# Reading the interface between a minibinder and a DinB family protein

The target is a DinB family protein from Flavobacteriaceae, possibly a single domain of it.

Target sequence: MRNTSGKLAVFCIYHICITQKDLLNYCTKKNYTAPSWPEDYWPKSKAPDSEKEWQELKNQFEQTQKSLIALLKKEETDLLQPVASTKKHSLLREIGLVIEHNAYHGGQLVILLRLLGVIEN

The binder is a helical miniprotein of 70 residues.

Starting sequence: MPKKTEKEKLAEFLWLLLELIKARARYLFVPVEPLLKGSQDEKERRKVRKARRKYKRRARKIIRKIRALQ

Backbone model:
């Protein structure tokens, strides 16, 4: 039970990381094709099996967040202009999606951790 | 001394929200490590509580900066 529930929490974190990295790429890469398949938005079924994989996931989360913040801090950045991969979607729109998605799944993670008894009420 | 434009104010608000997300993620991620190890020893639990207090304080500082924005 504990190993399975711990893997579910890591899957949730993995999903957050995949999605925000996808959104960063969407904002910064001209040739980026955003995934269009709902089925491909889920992480692979195998969870990180090692401390090294877990640390890499945390590092990826941090690097993606730092890159998004740096993008917003650039003087030449215009929030209302389209991002690199499209003529339709502004940086403001994509940052809003990052914030909403993190808050949504962050709430799920809080509930999971409380049900598992690893954080107190 | 130039005043911040509305776009600059909005950008600052947004990157502070991302900083808040980062701080909150850290105190949510810390308790996951003992779960993955299967560890329940008191030394590890104490480290988790200490780390969570640190990240909660950082989150509160960021919230105060957001509330102080004009």
């Amino acid at each position: 039970m504990r190993n399975t529930s711990g893997k579910l929490a890591v899957f949730c974190i993995y999903h957050i990381c995949i999605t925000q990295k996808d959104l960063l790429n969407y904002c910064t890469k001209k040739n980026y094709t955003a995934p269009s398949w709902p089925e491909d938005y889920w992480p692979k079924s195998k969870a990180p099996d090692s401390e090294k994989e877990w640390q890499e996931l945390k590092n990826q989360f941090e690097q993606t967040q730092k890159s998004l913040i740096a993008l917003l801090k650039k003087e030449e950045t215009d929030l209302l202009q389209p991002v690199a991969s499209t003529k339709k979607h502004s940086l403001l729109r994509e940052i809003g999606l990052v914030i909403e998605h993190n808050a949504y799944h962050g709430g799920q993670l809080v509930i999971l951790l409380r049900l598992l008894g690893v954080i107190e009420n | 001394m130039p005043k911040k434009t509305e776009k600059e104010k909005l950008a600052e608000f947004l990157w502070l929200l991302l900083e808040l997300i980062k701080a909150r993620a850290r105190y949510l991620f810390v308790p996951v490590e003992p779960l993955l190890k299967g560890s329940q020893d008191e030394k590890e639990r104490r480290k988790v509580r200490k780390a969570r207090r640190k990240y909660k304080r950082r989150a509160r500082k960021i919230i105060r900066k957001i509330r102080a924005l004009q």

The site is a largely hydrophobic, helical surface, including target W54, F61, I69, I95 and I99, with loops around target L79 and V118. The binder lays its first helix along it.

All structures and effects on binding here are computed, and none has been tested by experiment. Each design makes substitutions in the baseline, the best binder so far.

## Design 1

Q: What happens with K to Q at position 7 and E to D at position 33?

A: The pair is computed to be favorable and becomes the baseline. Binder Q7 trades lysine's salt bridge to target D78 and packing on target L80 for hydrogen bonds to D78 and the target L79 backbone. The shorter binder D33 keeps the hydrogen bond to target W54 and salt bridge to target K58, but stops packing on W54. Neither substitution can be credited separately.

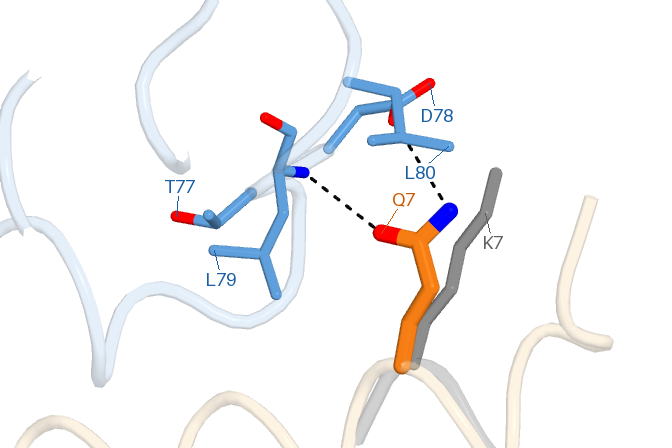
K to Q at position 7 near target D78, L79 and L80, with the old side chain gray, the new one orange and target residues blue. Throughout, dashed lines are the polar contacts of just the one model drawn; a bond that most other predictions lack is treated as absent in the text.

## Design 2

Q: What follows from L to I at position 14 and L to E at position 18?

A: This combination is computed to be strongly unfavorable, so the baseline stays. Binder L14 ordinarily packs against target L72, L79 and I95, and binder L18 against target L68 and I69. The variant has no reliably modeled binding position. Burying a charge among hydrophobic residues is plausibly costly, but isoleucine's different shape may also matter.

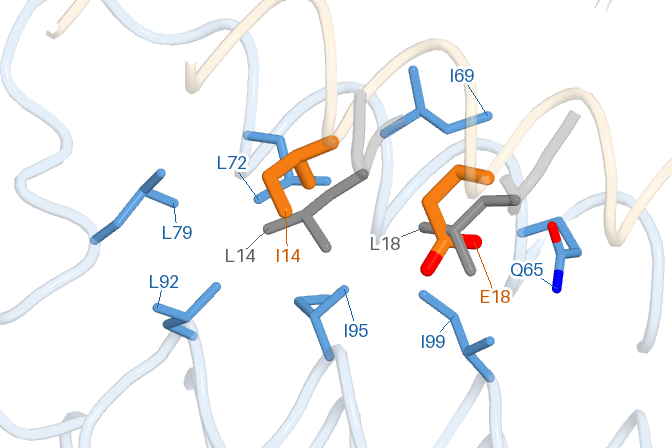
L to I at position 14 and L to E at position 18, near target I69, L72, L79 and I95.

## Design 3

Q: How does Q to L at position 7 fare with L to I at position 14?

A: It is computed to be highly unfavorable and is dropped. Binder L7 packs on target L80 in place of glutamine's hydrogen bonds. Binder I14 keeps target I95 and reaches I99, but loses L72 and L79. Isoleucine branches closer to the backbone than leucine and may fit poorly here. It appears in both large setbacks, though never alone.

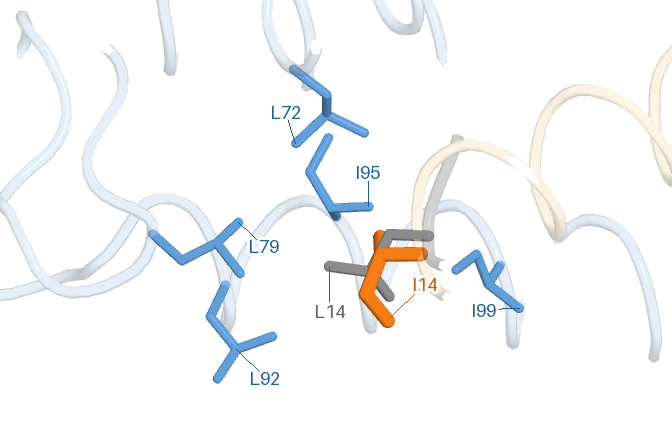
L to I at position 14, with target L72, L79, L92, I95 and I99.

## Design 4

Q: What does P to M at position 34 do?

A: The substitution is computed to be favorable and joins the baseline. Proline makes no lasting target contact, whereas binder M34 packs on target V118. Binder R24 also gains contact with target G106, while binder R52 leaves target I119. The added hydrophobic packing may explain the gain, and replacing proline may also steady the helix.

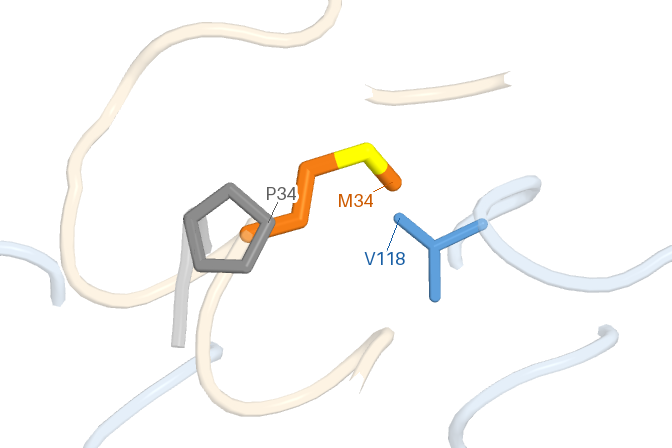
P to M at position 34, beside target V118.

## Design 5

Q: What about W to Q at position 15 and K to I at position 22?

A: Together they are computed to be neutral and are not kept. Binder Q15 loses tryptophan's contact with target I69, but still packs on target L72 and K73 and hydrogen bonds to the L72 backbone. Binder I22 rests on target Q65, as lysine does. The new bond may offset the lost ring.

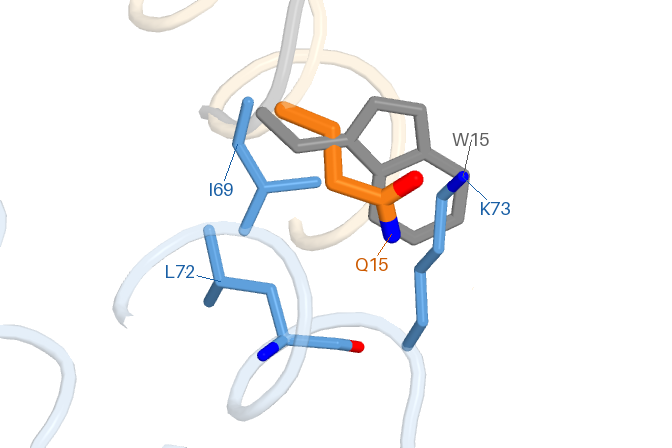
W to Q at position 15, with target I69, L72 and K73.

## Design 6

Q: What comes of I to Q at position 21 and Y to W at position 27?

A: The computed effect is negligible, and the baseline holds. Binder Q21 preserves packing on target I99 and N102, adding hydrogen bonds to N102 and the I99 backbone. Binder W27 packs on target I119, which tyrosine only grazes. The new bonds may merely repay the cost of taking glutamine out of water.

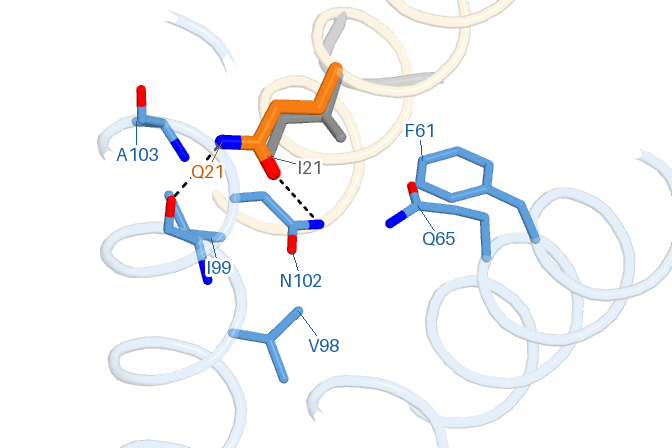
I to Q at position 21, near target I99 and N102.

## Design 7

Q: How does the binder respond to Q to N at position 7 and A to Y at position 25?

A: The pair is computed to make little difference and is set aside. Binder N7 hydrogen bonds to the backbone of target T77 and L79, giving up D78. Alanine at 25 touches only target F61, while tyrosine also reaches target I16, N102 and G106. Binder R24 and R26 lose contacts, which may cancel any benefit.

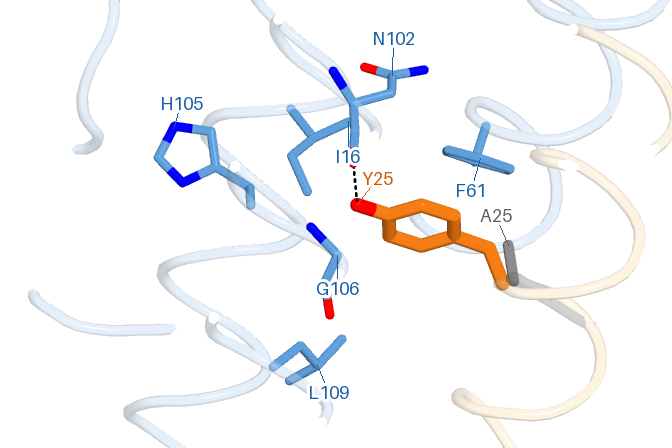
A to Y at position 25, with target I16, F61, N102 and G106.

## Design 8

Q: What is the effect of L to Y at position 18?

A: It is computed to be unfavorable, and leucine stays. Binder Y18 retains target L68 and I69, adds packing on target Q65, V98 and I99, and hydrogen bonds to target Q20 and N102. However, binder W15 loses target I69 and binder R26 loses its packing on target E62. A larger, more polar side chain may disturb its neighbors' fit despite making more contacts itself.

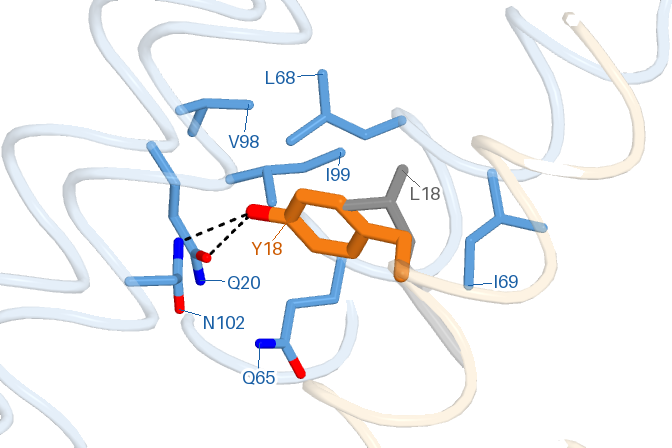
L to Y at position 18, among target Q20, L68, I69, I99 and N102.

## Design 9

Q: What happens with D to S at position 33?

A: The change is computed to be neutral, so aspartate remains. Binder S33 keeps the hydrogen bond to target W54 but cannot form the salt bridge with target K58. That charge pair therefore seems dispensable.

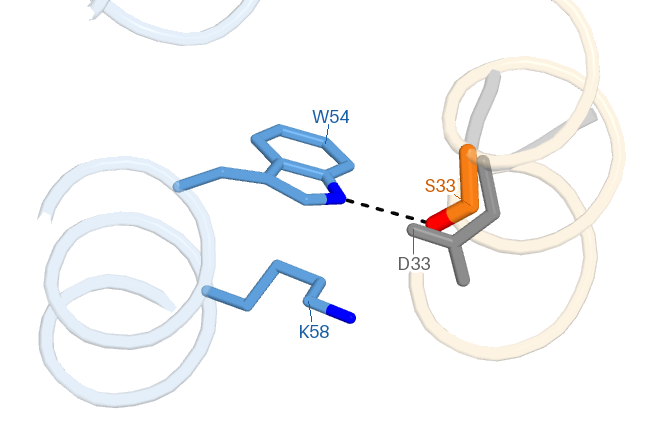
D to S at position 33, with target W54 and K58.

## Design 10

Q: How does Y to W at position 27 fare alone?

A: Computed binding is essentially unchanged, and tyrosine stays. The larger ring again turns a glancing contact with target I119 into packing. Binder R49 gains a salt bridge to target E120, but binder R52 approaches the similarly charged target R114, so gains and costs may balance.

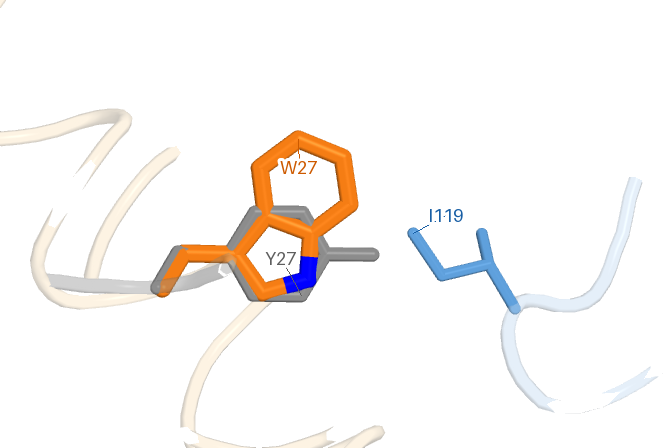
Y to W at position 27, beside target I119.

## Design 11

Q: What does F to I at position 29 do?

A: This substitution is computed to be unfavorable and is discarded. Binder F29 packs among target I13, W54, K58 and F61, whereas isoleucine keeps only K58. The smaller side chain probably leaves this partly aromatic pocket underfilled.

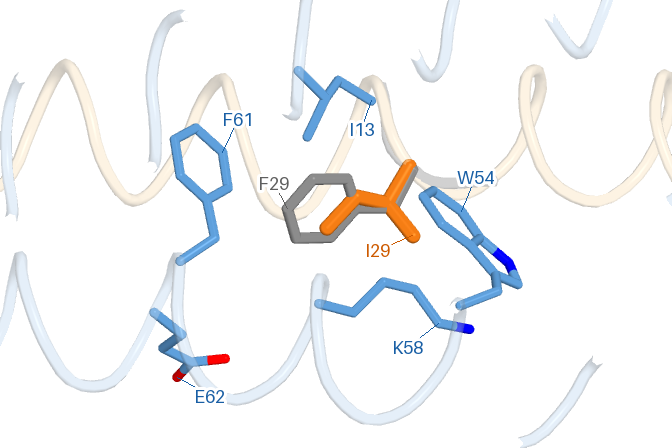
F to I at position 29, with target I13, W54, K58 and F61.

## Design 12

Q: What follows from Q to K at position 7?

A: Restoring lysine is computed to be neutral, and glutamine is retained. A salt bridge to target D78 replaces the hydrogen bonds to target D78 and L79. The two arrangements seem interchangeable in this baseline, which cautions against crediting design 1 to binder Q7.

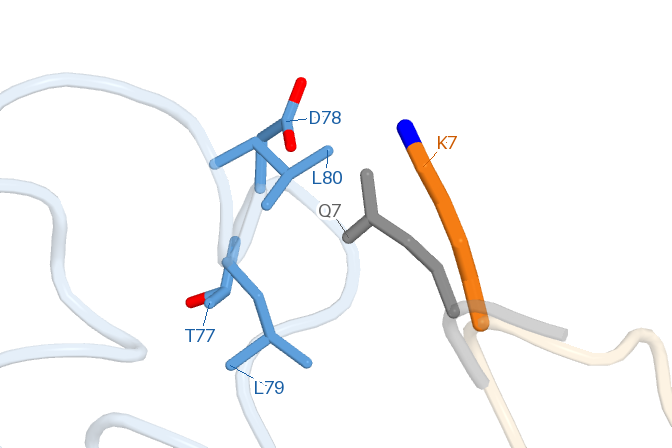
Q to K at position 7, near target D78 and L79.

## Design 13

Q: What about I to Q at position 21 with K to I at position 22?

A: No appreciable change is computed, and neither is adopted. Binder Q21 still packs on target N102, but meets target I99 through a backbone hydrogen bond instead of packing. Binder I22 preserves lysine's contact with target Q65. Both positions appear to accept polar or hydrophobic side chains.

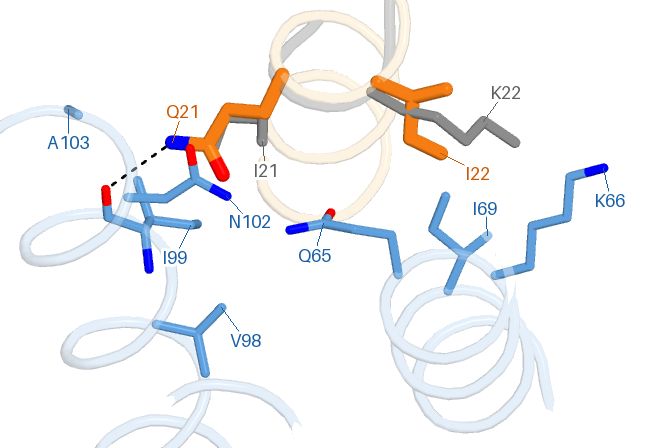
I to Q at position 21 and K to I at position 22, near target Q65, I99 and N102.

## Design 14

Q: What comes of R to H at position 45?

A: The result is computed to be neutral, leaving the baseline intact. This position is on the binder's second helix, where arginine has no consistent target contact and histidine just brushes target G117. It is probably too peripheral to matter.

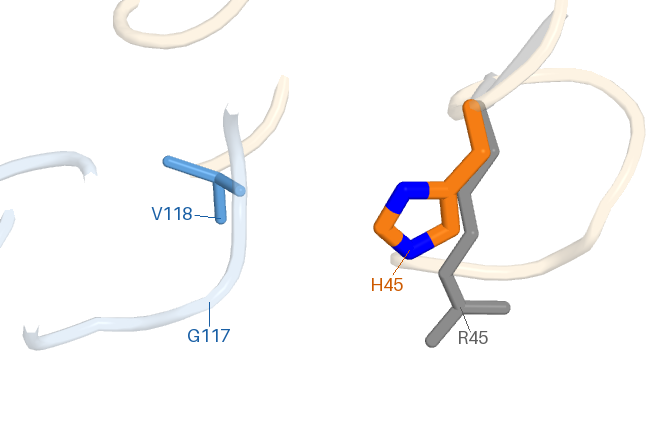
R to H at position 45, near target G117 and V118.

## Design 15

Q: How does P to G at position 31 fare?

A: It is computed to have little effect, and proline stays. Glycine, lacking a side chain, loses most of proline's packing on target V118 and I119. Binder Y27 may compensate by packing on I119 and hydrogen bonding to the target E120 backbone.

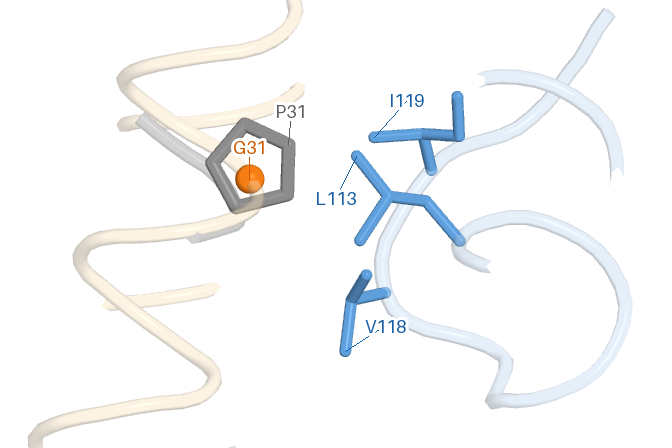
P to G at position 31, with target L113, V118 and I119.

## Design 16

Q: What happens with Q to L at position 7 and K to R at position 22?

A: The pair is computed to be neutral and is not carried forward. Binder L7 again swaps hydrogen bonds for packing on target L80. Binder R22 keeps target Q65 and gains a salt bridge to target E62, but lies near the positive target K66. Leucine at 7 is tolerated here, which further suggests that binder I14 is the problem in design 3.

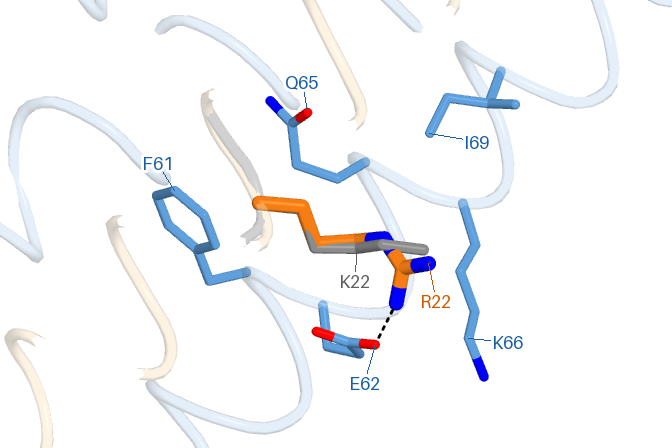
K to R at position 22, with target E62, Q65 and K66.

## Design 17

Q: What is the effect of L to K at position 10 and L to R at position 36?

A: Computed binding stays about level, as does the baseline. Binder K10 loses leucine's packing on target L92 and scarcely reaches target L79. Binder R36 leaves target G6, keeps target V10 and W54, and adds a salt bridge to target E51. These outer positions may accept charges because long side chains can reach water.

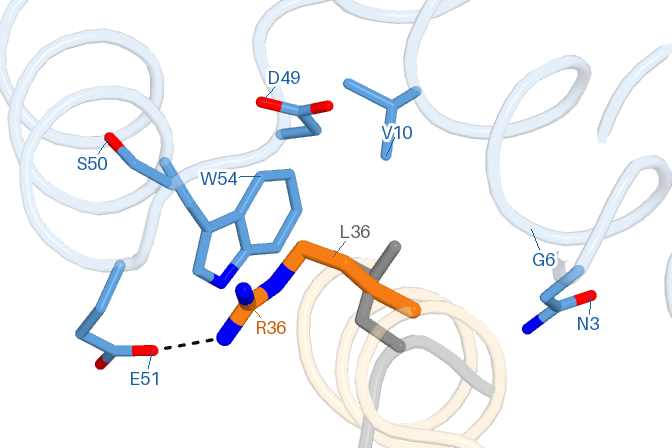
L to R at position 36, near target V10, E51 and W54.

## The resulting binder

Design 4 is the best overall. It carries K to Q at position 7, E to D at position 33 and P to M at position 34. It is computed to be far more favorable than the start, with a confidently predicted interface.

Final sequence: MPKKTEQEKLAEFLWLLLELIKARARYLFVPVDMLLKGSQDEKERRKVRKARRKYKRRARKIIRKIRALQ

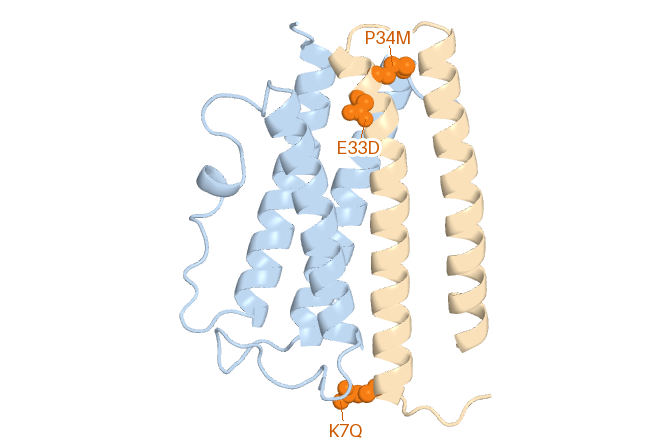
The final complex, with the target pale blue, the binder pale orange and side chains that differ from the start as orange spheres.

## What this target wants

The predictions favor a long helix with well-fitted hydrophobic side chains at binder positions 14, 18 and 29. Leucine suits 14, against target L72, L79 and I95, though the evidence comes only from paired substitutions. Leucine also suits 18, against target L68 and I69, and phenylalanine suits 29, between target I13, W54 and F61. Methionine at 34, packing on target V118, is favored over proline.

Binder positions 7, 10, 15, 21, 22, 25, 27, 31, 36 and 45 appear more permissive, although several are changed only in pairs. At 33, a small side chain that hydrogen bonds to target W54 seems sufficient, with or without a charge.

The predictions argue against tyrosine at 18 and isoleucine at 29 and, less certainly, against isoleucine at 14 and glutamate at 18. They favor preserving the fit of the hydrophobic positions over simply adding contacts.